# Designing a nanobody against a single-stranded DNA-binding protein

How does a binder hold on to a patch of strands and loops where long, positively charged side chains stand among small polar and hydrophobic ones? Charges need partners at the right distance, while nonpolar surface needs close cover. The target posing this problem is a single-stranded DNA-binding protein from the Terrabacteria group. Every structure and binding outcome here comes from computation, and none is measured.

Target sequence: MNKVILIGRTTKDIELKGDETKVANFTLAVIRNVNKEVTDFIPCVAFNHKAEILEKYVKKGNKVAIQGNIQISKYEKDGKTEYNTQVVVDEVFLQ

Starting nanobody: EVQLVESGGGVVQPGGSLRLSCVASRITDPLSFVAWYRQTPGNQRDWLATISYQGDANYADSVKGRFTVSRDNAKNTVYLQMNSLRPEDTALYYCRDPEYGYWGQGTLVTVSS

The two are predicted to dock like this:
Amino acid sequence: MNKVILIGRTTKDIELKGDETKVANFTLAVIRNVNKEVTDFIPCVAFNHKAEILEKYVKKGNKVAIQGNIQISKYEKDGKTEYNTQVVVDEVFLQ
Amino acid sequence: EVQLVESGGGVVQPGGSLRLSCVASRITDPLSFVAWYRQTPGNQRDWLATISYQGDANYADSVKGRFTVSRDNAKNTVYLQMNSLRPEDTALYYCRDPEYGYWGQGTLVTVSS
């Protein structure tokens, strides 16, 4: 099972990209519950309907809750193998 | 690339107050989060407070009730109001962009009689 639940604030207004497949890349700032001095900046991606909801209803700094899954991508950059970790949004919960 | 500049430091007597400013330049959109830290010689930087874009703030227990962080997004400026200052508050004070890890140069606060 690969499931993640986040409640955090967006760091920017959400930009909707793509033509046939809509994509929204965004970052959630999540304050650690037992260590308030640390904020995790978690990269997220949403597709199609979920991306449209986020762009339409979520402004910079707004709190949003999501359920998603962690995905790791492997790619080549300048002859080196790079890894990218992000949360893919499955559900959005507006406040 | 953002540039953070602190100001407002100085010498103040115990029990006094100071207001520090952190100005963010070379950006068009205000920072989503800004944090305040302080550092005494020979020690690591201590977290004091963080403020969100909407103005919600969290504080370290050591300064809660005495320090208040606020922001003016129109001026790209974040403030740290320091009240009831003690000699232990003597330090170099920094603002930080915690999302990207940028630091200001710091402003010195000295609390002494």
């Amino acid at each position: 099972m690969n499931k993640v639940i986040l409640i955090g604030r967006t760091t920017k207004d959400i930009e909707l990209k793509g033509d046939e497949t809509k994509v929204a890349n965004f970052t959630l700032a999540v304050i650690r519950n037992v260590n308030k001095e640390v904020t995790d900046f978690i990269p997220c991606v949403a597709f199609n309907h979920k991306a449209e909801i986020l762009e339409k209803y979520v402004k910079k700094g707004n709190k949003v809750a999501i359920q998603g899954n962690i995905q790791i991508s492997k790619y080549e950059k300048d002859g080196k193998t790079e890894y990218n970790t992000q949360v893919v949004v499955d559900e959005v919960f507006l406040q | 690339e953002v540039q953070l500049v602190e100001s407002g430091g100085g010498v103040v007597q115990p029990g006094g107050s100071l207001r520090l400013s952190c100005v963010a330049s070379r950006i068009t959109d205000p920072l989503s989060f800004v944090a305040w830290y302080r550092q005494t010689p020979g020690n690591q930087r201590d977290w004091l407070a963080t403020i969100s874009y909407q103005g919600d703030a969290n504080y370290a227990d050591s300064v809660k009730g005495r320090f208040t962080v606020s922001r003016d997004n129109a001026k790209n400026t974040v403030y740290l109001q320091m009240n009831s200052l003690r000699p232990e508050d003597t330090a170099l004070y920094y603002c930080r962009d915690p999302e990207y890890g940028y630091w200001g140069q710091g402003t010195l606060v000295t609390v002494s009689s």

Numbering is sequential along each chain, with no antibody scheme applied. All mutations are in the binder.

In the starting model, the binder's CDR1 hydrogen-bonds to target K60 through the P30 backbone, rests S32 on target T11, and sets F33 against target R9, A29 and F41. In CDR2, Y53 and Q54 cover the target's K60–G61 stretch, and D56 pairs with target R9. In CDR3, P98 and E99 meet target F41. Framework W47 lies against target K36 and E37. This is the first working design.

## Step 1: D29Y, L31Q, Y59F

Built from the working design, this variant is predicted to be a much weaker binder. Binder D29 and L31 only graze target K60 beforehand, and Y59 in CDR2 has no lasting contact. The variant cannot be placed reliably. Removing an acid near a lysine may matter, but such faint contacts hardly explain so large a loss.

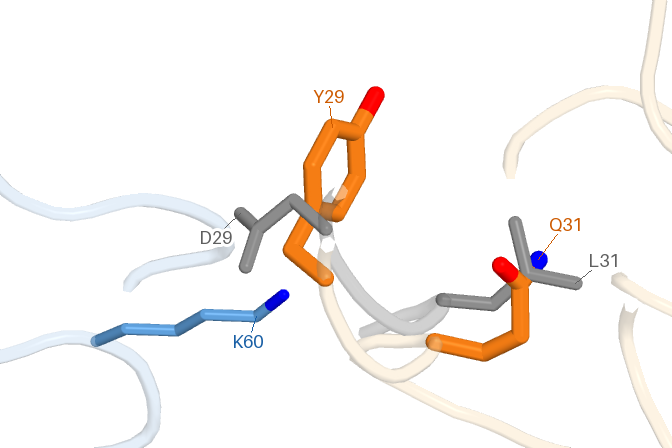
D29Y and L31Q near target K60, with old side chains gray, new ones orange and target residues blue. The close-ups each come from a single predicted structure, whose polar contacts are dashed; only those that persist from model to model count as bonds in the text.

## Step 2: D29T, S32D, Q54D

Predicted binding for this trio is far worse than for the working design, with no dependable pose. The acid near target K60 goes, while new acids replace the residues resting on target T11 and G61. Neither of those offers a countercharge, so burying carboxylates there may be costly.

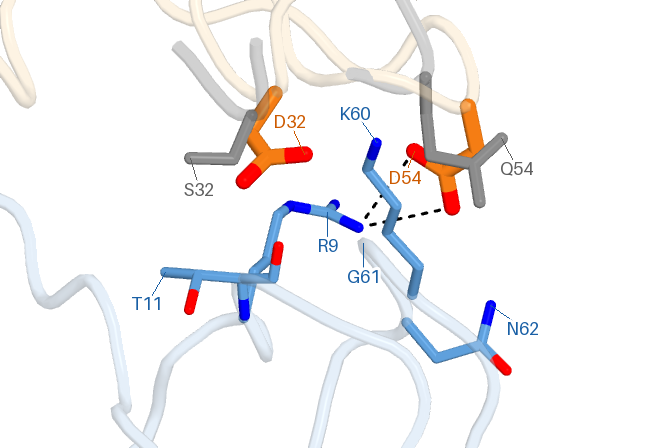
Q54D and S32D with target R9, T11, K60, G61 and N62.

## Step 3: L31P, Y53W

With these two mutations, predicted binding goes up. Binder W53 covers target K60 and G61 as the tyrosine does, and its broader ring plausibly suits a lysine's aliphatic stem and a glycine's exposed backbone. P31 gives up the leucine's faint touch on K60, while binder D29 gains a salt bridge to target K12. Proline may help shape CDR1, though the two effects cannot be separated. Both mutations enter the working design.

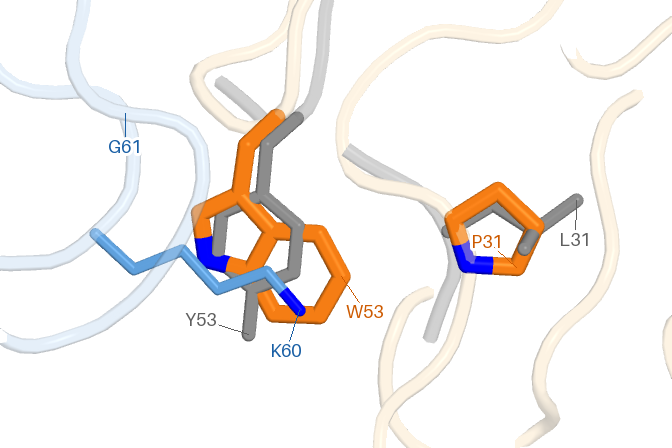
Y53W and L31P beside target K60 and G61.

## Step 4: S52D, E99R

Making these mutations would probably compromise binding severely. Binder E99 hydrogen-bonds to target T11 and packs against T11 and F41. Arginine is longer and brings positive charge to an already basic surface. Binder S52 only brushes target R9, and with no credible pose there is no sign that an aspartate pairs with it.

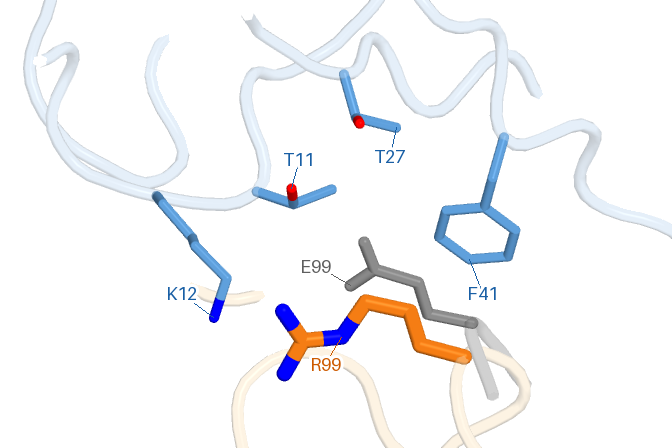
E99R laid onto the earlier design's pose, with target T11, K12, T27 and F41.

## Step 5: D29E, P30I, Y100L

Modeling suggests that the binder loses affinity here. Binder D29 bridges both K12 and K60 of the target, whereas E29 keeps only K60. I30 lacks the backbone hydrogen bond that P30 makes to K60, and L100 loses the tyrosine's light touch on K12. A new hydrogen bond from binder S32 to the target T11 backbone apparently does not make up for the looser hold on both lysines.

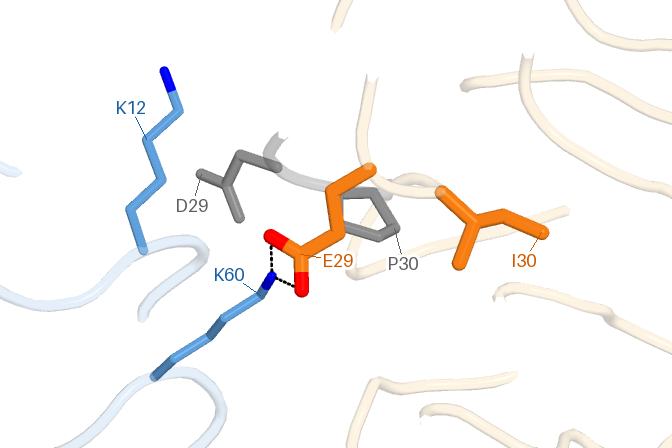
D29E and P30I with target K12 and K60.

## Step 6: F33W, E99S

This variant is expected to bind far more weakly than the working design, and it finds no convincing pose. Both original residues lie against target F41. Tryptophan may be too bulky for the space that binder F33 fills, and serine is probably too short to reproduce the contacts of E99.

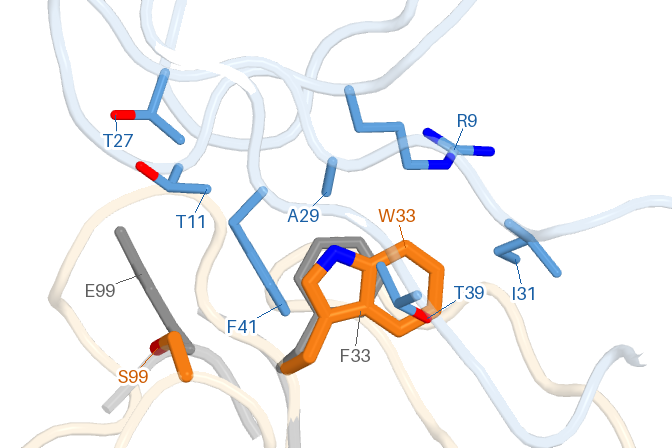
F33W and E99S laid onto the earlier design's pose, with target R9, T11, A29 and F41 among the residues drawn.

## Step 7: D29E, P30Y, Q54F

The computed interface is much worse than the working design's, and the pose is uncertain. The mutations alter the binder's two polar links to target K60, at D29 and P30, and put a rigid ring where Q54 meets target G61. A reshaped CDR1 or crowding at the glycine could be responsible.

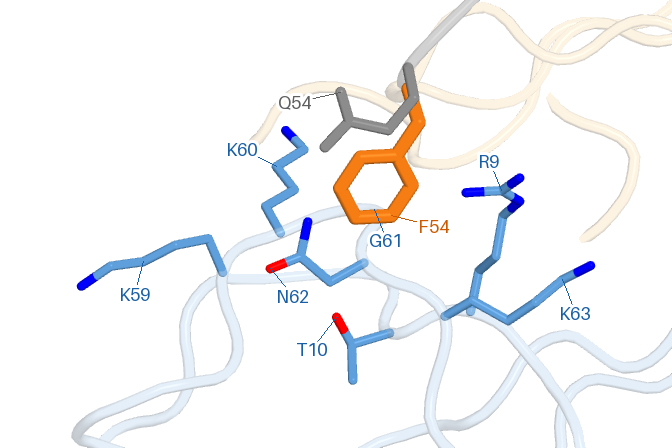
Q54F laid onto the earlier design's pose, with target K60, G61, N62 and nearby residues.

## Step 8: D29Y, Q54T, E99H

Predicted binding falls steeply, and no reliable complex emerges. Two binder acids disappear together: D29, which pairs with target K12 and K60, and E99, which hydrogen-bonds to target T11. That likely weakens the attraction to this basic face. Threonine also has less reach toward target G61 than glutamine.

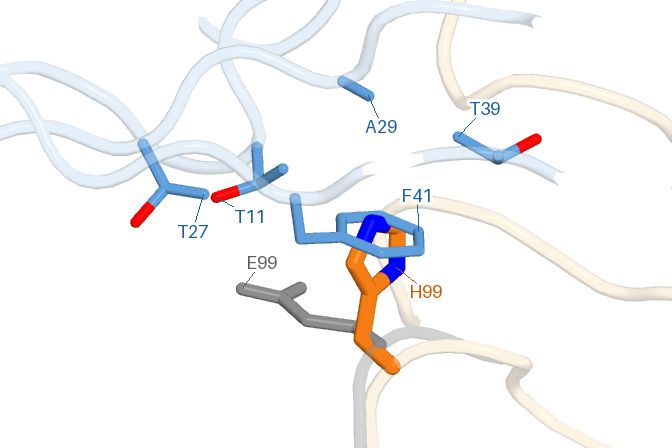
E99H laid onto the earlier design's pose, with target T11, T27, A29, T39 and F41.

## Step 9: D29N, S32K, S52T

These mutations would probably do great harm to binding, and the variant has no trustworthy placement. Asparagine keeps the size of binder D29 but lacks the charge for its salt bridges. Lysine replaces the small serine on target T11, adding a positive charge near target K12. The part played by T52, at a marginal contact with target R9, is unclear.

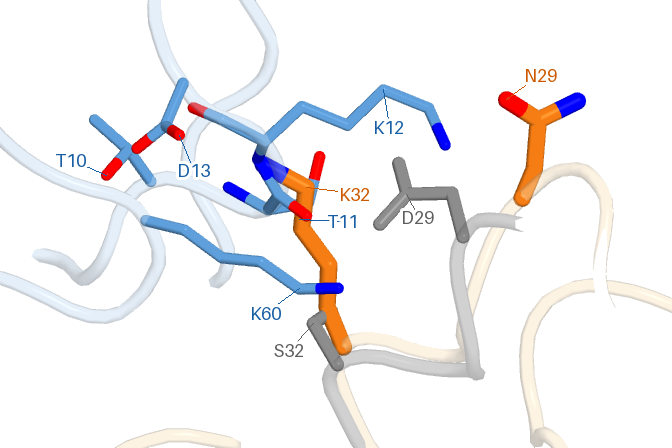
S32K and D29N laid onto the earlier design's pose, with target T10, T11, K12, D13 and K60.

## Step 10: D29E, S32Q, Q54S

The model indicates a large loss of affinity, without a settled pose. Binder position 29 stays acidic, so keeping that charge is not enough in this combination. Glutamine may crowd target T11 where serine fits, and S54 may leave target G61 less covered.

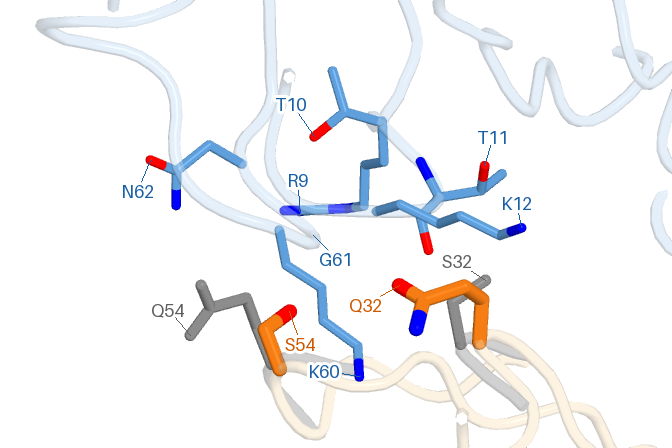
S32Q and Q54S with target T11, G61 and surrounding residues.

## Step 11: Q54L, D56E, P98Q

This variant is predicted to be a stronger binder than the working design. Each position keeps its partner: binder L54 lies on target G61, E56 forms the salt bridge with target R9, and Q98 rests on target F41. Leucine may give the glycine a better nonpolar cover, and glutamate may reach the arginine more easily, but the contacts do not identify the source of the gain. All three are carried forward.

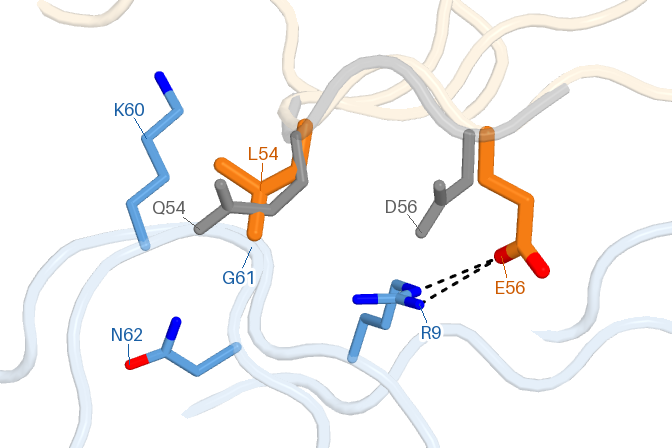
Q54L and D56E with target R9, K60, G61 and N62.

## Step 12: W53Y, Q98P

Predicted binding is worse with these two reversions. Binder Y53 still covers target K60 and G61, and P98 still meets target F41, but binder D29 loses its contact with target K12, by now a packing contact. The W53 and Q98 pair may therefore help seat CDR1 as well as make contacts of its own.

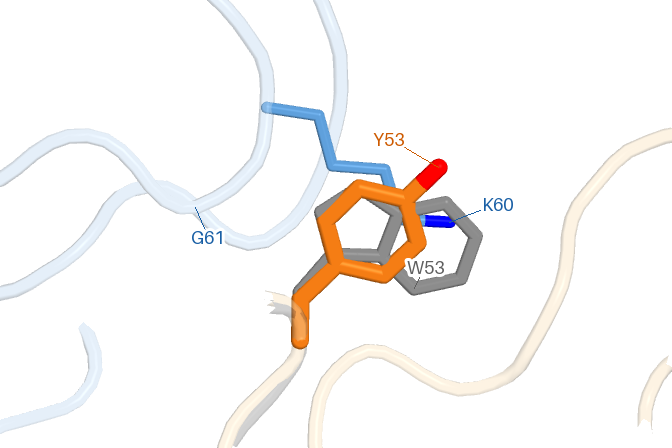
W53Y beside target K60 and G61.

## Step 13: S32K, F33Y, W53G

Modeled binding drops sharply, leaving no clear pose. Glycine removes the whole ring that covers target K60 and G61, and lysine again puts length and charge against target T11. Either could be enough, so little is learned about adding a hydroxyl to the binder ring that faces target F41.

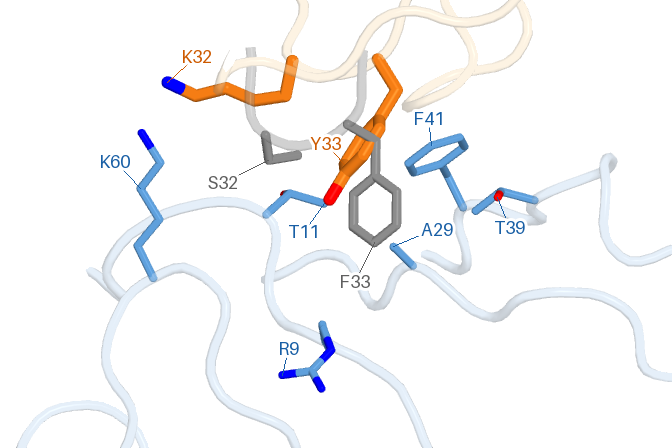
F33Y and S32K with target R9, T11, A29, T39, F41 and K60.

## Step 14: S52Y, L54V, N58S

These CDR2 mutations would probably weaken binding greatly, and the variant cannot be positioned with confidence. Tyrosine adds bulk where binder S52 just reaches target R9. Valine shortens the side chain on target G61, and serine shortens N58, which lies against target K36. Crowding in one place and gaps in the others are plausible causes.

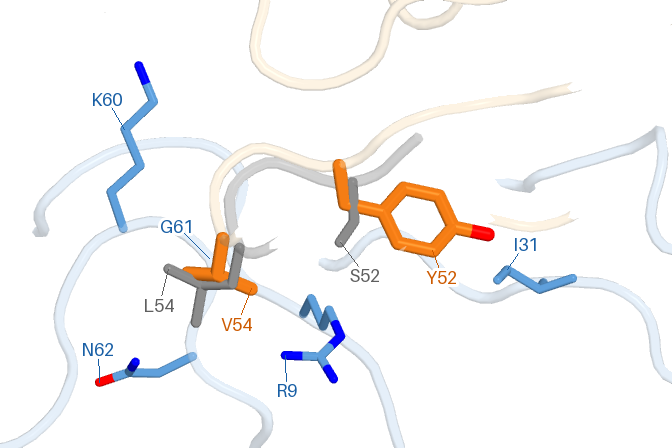
L54V and S52Y with target R9, I31, K60, G61 and N62.

## Step 15: W53Y, E56G, Y100D

Modeling suggests that the binder loses much of its affinity. Binder Y53 stays on target K60 and G61, but G56 cannot form the salt bridge to target R9. Binder Y100 hydrogen-bonds to target K12 in the working design, whereas D100 makes no stable contact despite its complementary charge, perhaps for lack of reach. Binder D29 also slips off K12, so links to two basic residues go together.

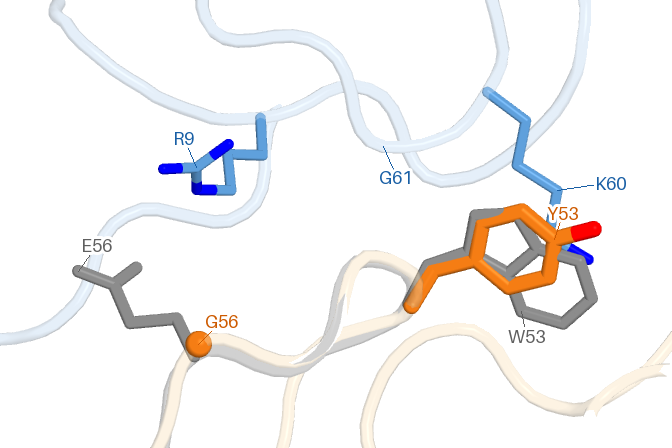
W53Y and E56G with target R9, K60 and G61.

## Step 16: S32A, F33Y, S52A

This variant is expected to bind more strongly than the working design. Binder A32 keeps the contact with target T11, possibly suiting its methyl group. Y33 stays on target A29 and F41 while trading R9 for T11, and A52 gives up a marginal contact with R9. The gain cannot be assigned to one mutation, but it suggests that the loss in step 13 owes more to S32K or W53G than to F33Y. All three join the working design.

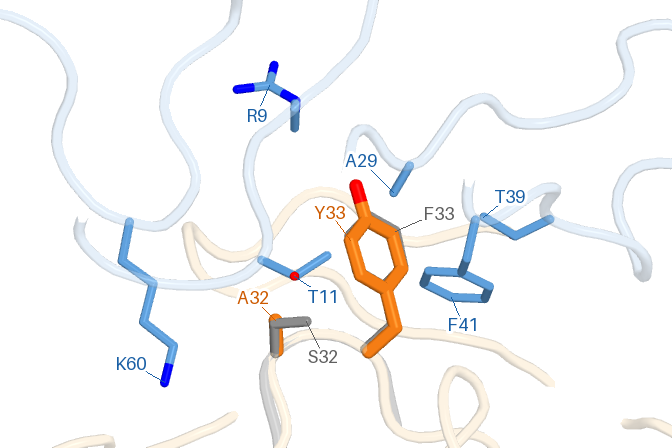
F33Y and S32A with target R9, T11, A29, T39, F41 and K60.

## Step 17: D29E, Y33F, Q98F

The predicted interface is far worse than the working design's, with no secure pose. Binder F33 is compatible with the earlier complexes, which casts more suspicion on the other two mutations. Glutamate may misplace the acid between target K12 and K60, and phenylalanine may not fit where binder Q98 meets target F41.

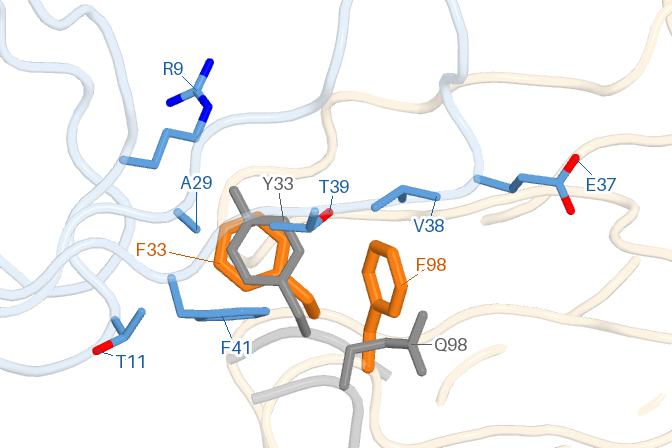
Y33F and Q98F with target T11, A29, F41 and nearby residues.

## Step 18: D29S, Y33T, L54F

Computed binding goes down by a wide margin, and the placement is unreliable. Serine cannot form the salt bridge to target K60, and threonine is too small to span target T11, A29 and F41 as binder Y33 does. These losses seem sufficient, though a ring on target G61 may add to them.

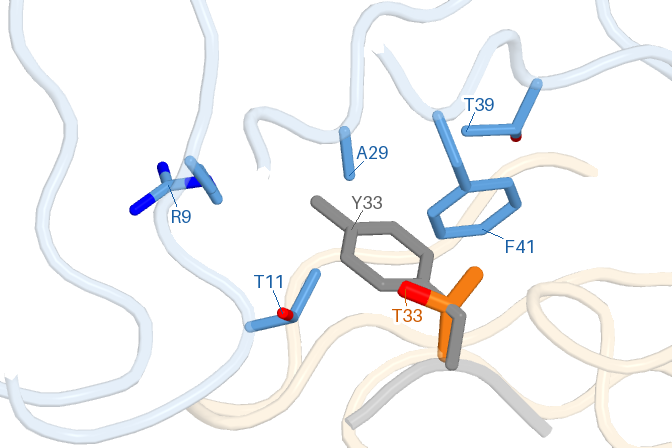
Y33T with target R9, T11, A29, T39 and F41.

## Step 19: W53Y, Q98P

Making these reversions in the current working design would probably compromise binding. As in step 12, both residues keep their target partners, while binder D29 comes away from target K12. The repeat supports keeping W53 and Q98 as a pair without showing which matters more.

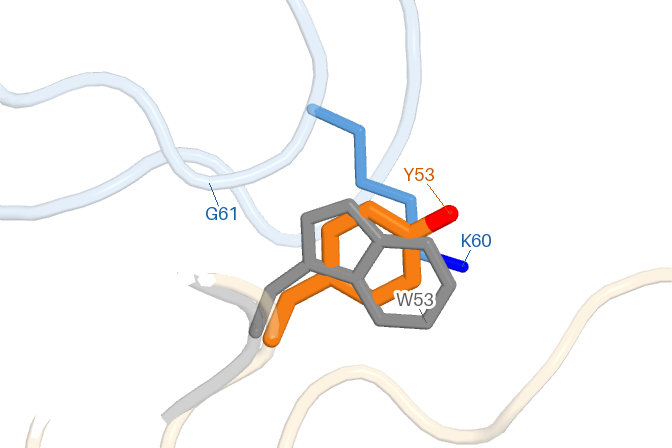
W53Y next to target K60 and G61.

## The resulting design

The best design overall comes from step 16 and carries L31P, S32A, F33Y, S52A, Y53W, Q54L, D56E and P98Q. Its interface is modeled with confidence, and it is predicted to bind far better than the starting nanobody.

Final nanobody: EVQLVESGGGVVQPGGSLRLSCVASRITDPPAYVAWYRQTPGNQRDWLATIAWLGEANYADSVKGRFTVSRDNAKNTVYLQMNSLRPEDTALYYCRDQEYGYWGQGTLVTVSS

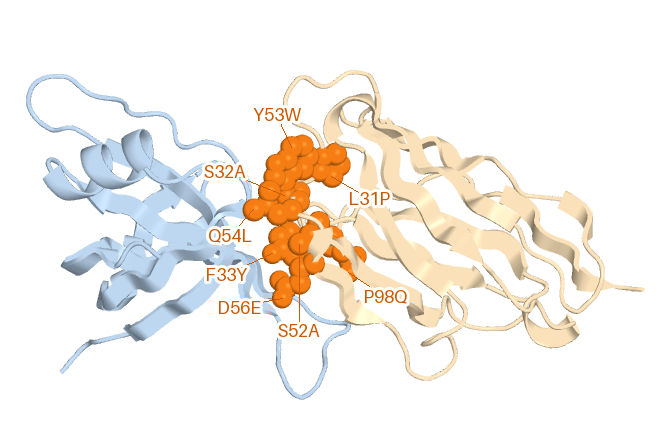
The whole final complex, with the target pale blue, the binder pale orange and side chains that differ from the start as orange spheres.

## What this target wants

The predictions favor well-placed partners for the target's basic residues. On the binder, that means aspartate at 29 between K12 and K60, an acid at 56 for R9, the P30 backbone bonded to K60, and tyrosine at 100 reaching K12.

They also favor close packing between those charges. Binder position 33 takes tyrosine or phenylalanine over target A29 and F41, beside Q98 and an E99 that also hydrogen-bonds to target T11. Tryptophan at 53 and leucine at 54 cover the target's K60–G61 stretch, while binder W47 and N58 rest on target K36. Positions 32 and 52 do best with small side chains, alanine in the final design.

The predictions disfavor replacing binder D29, even with glutamate, as well as replacing E99, adding bulk or charge at 32 or 52, and shrinking the rings at 33 or 53. Every mutation is made in combination with others, so these preferences are inferred from patterns across variants.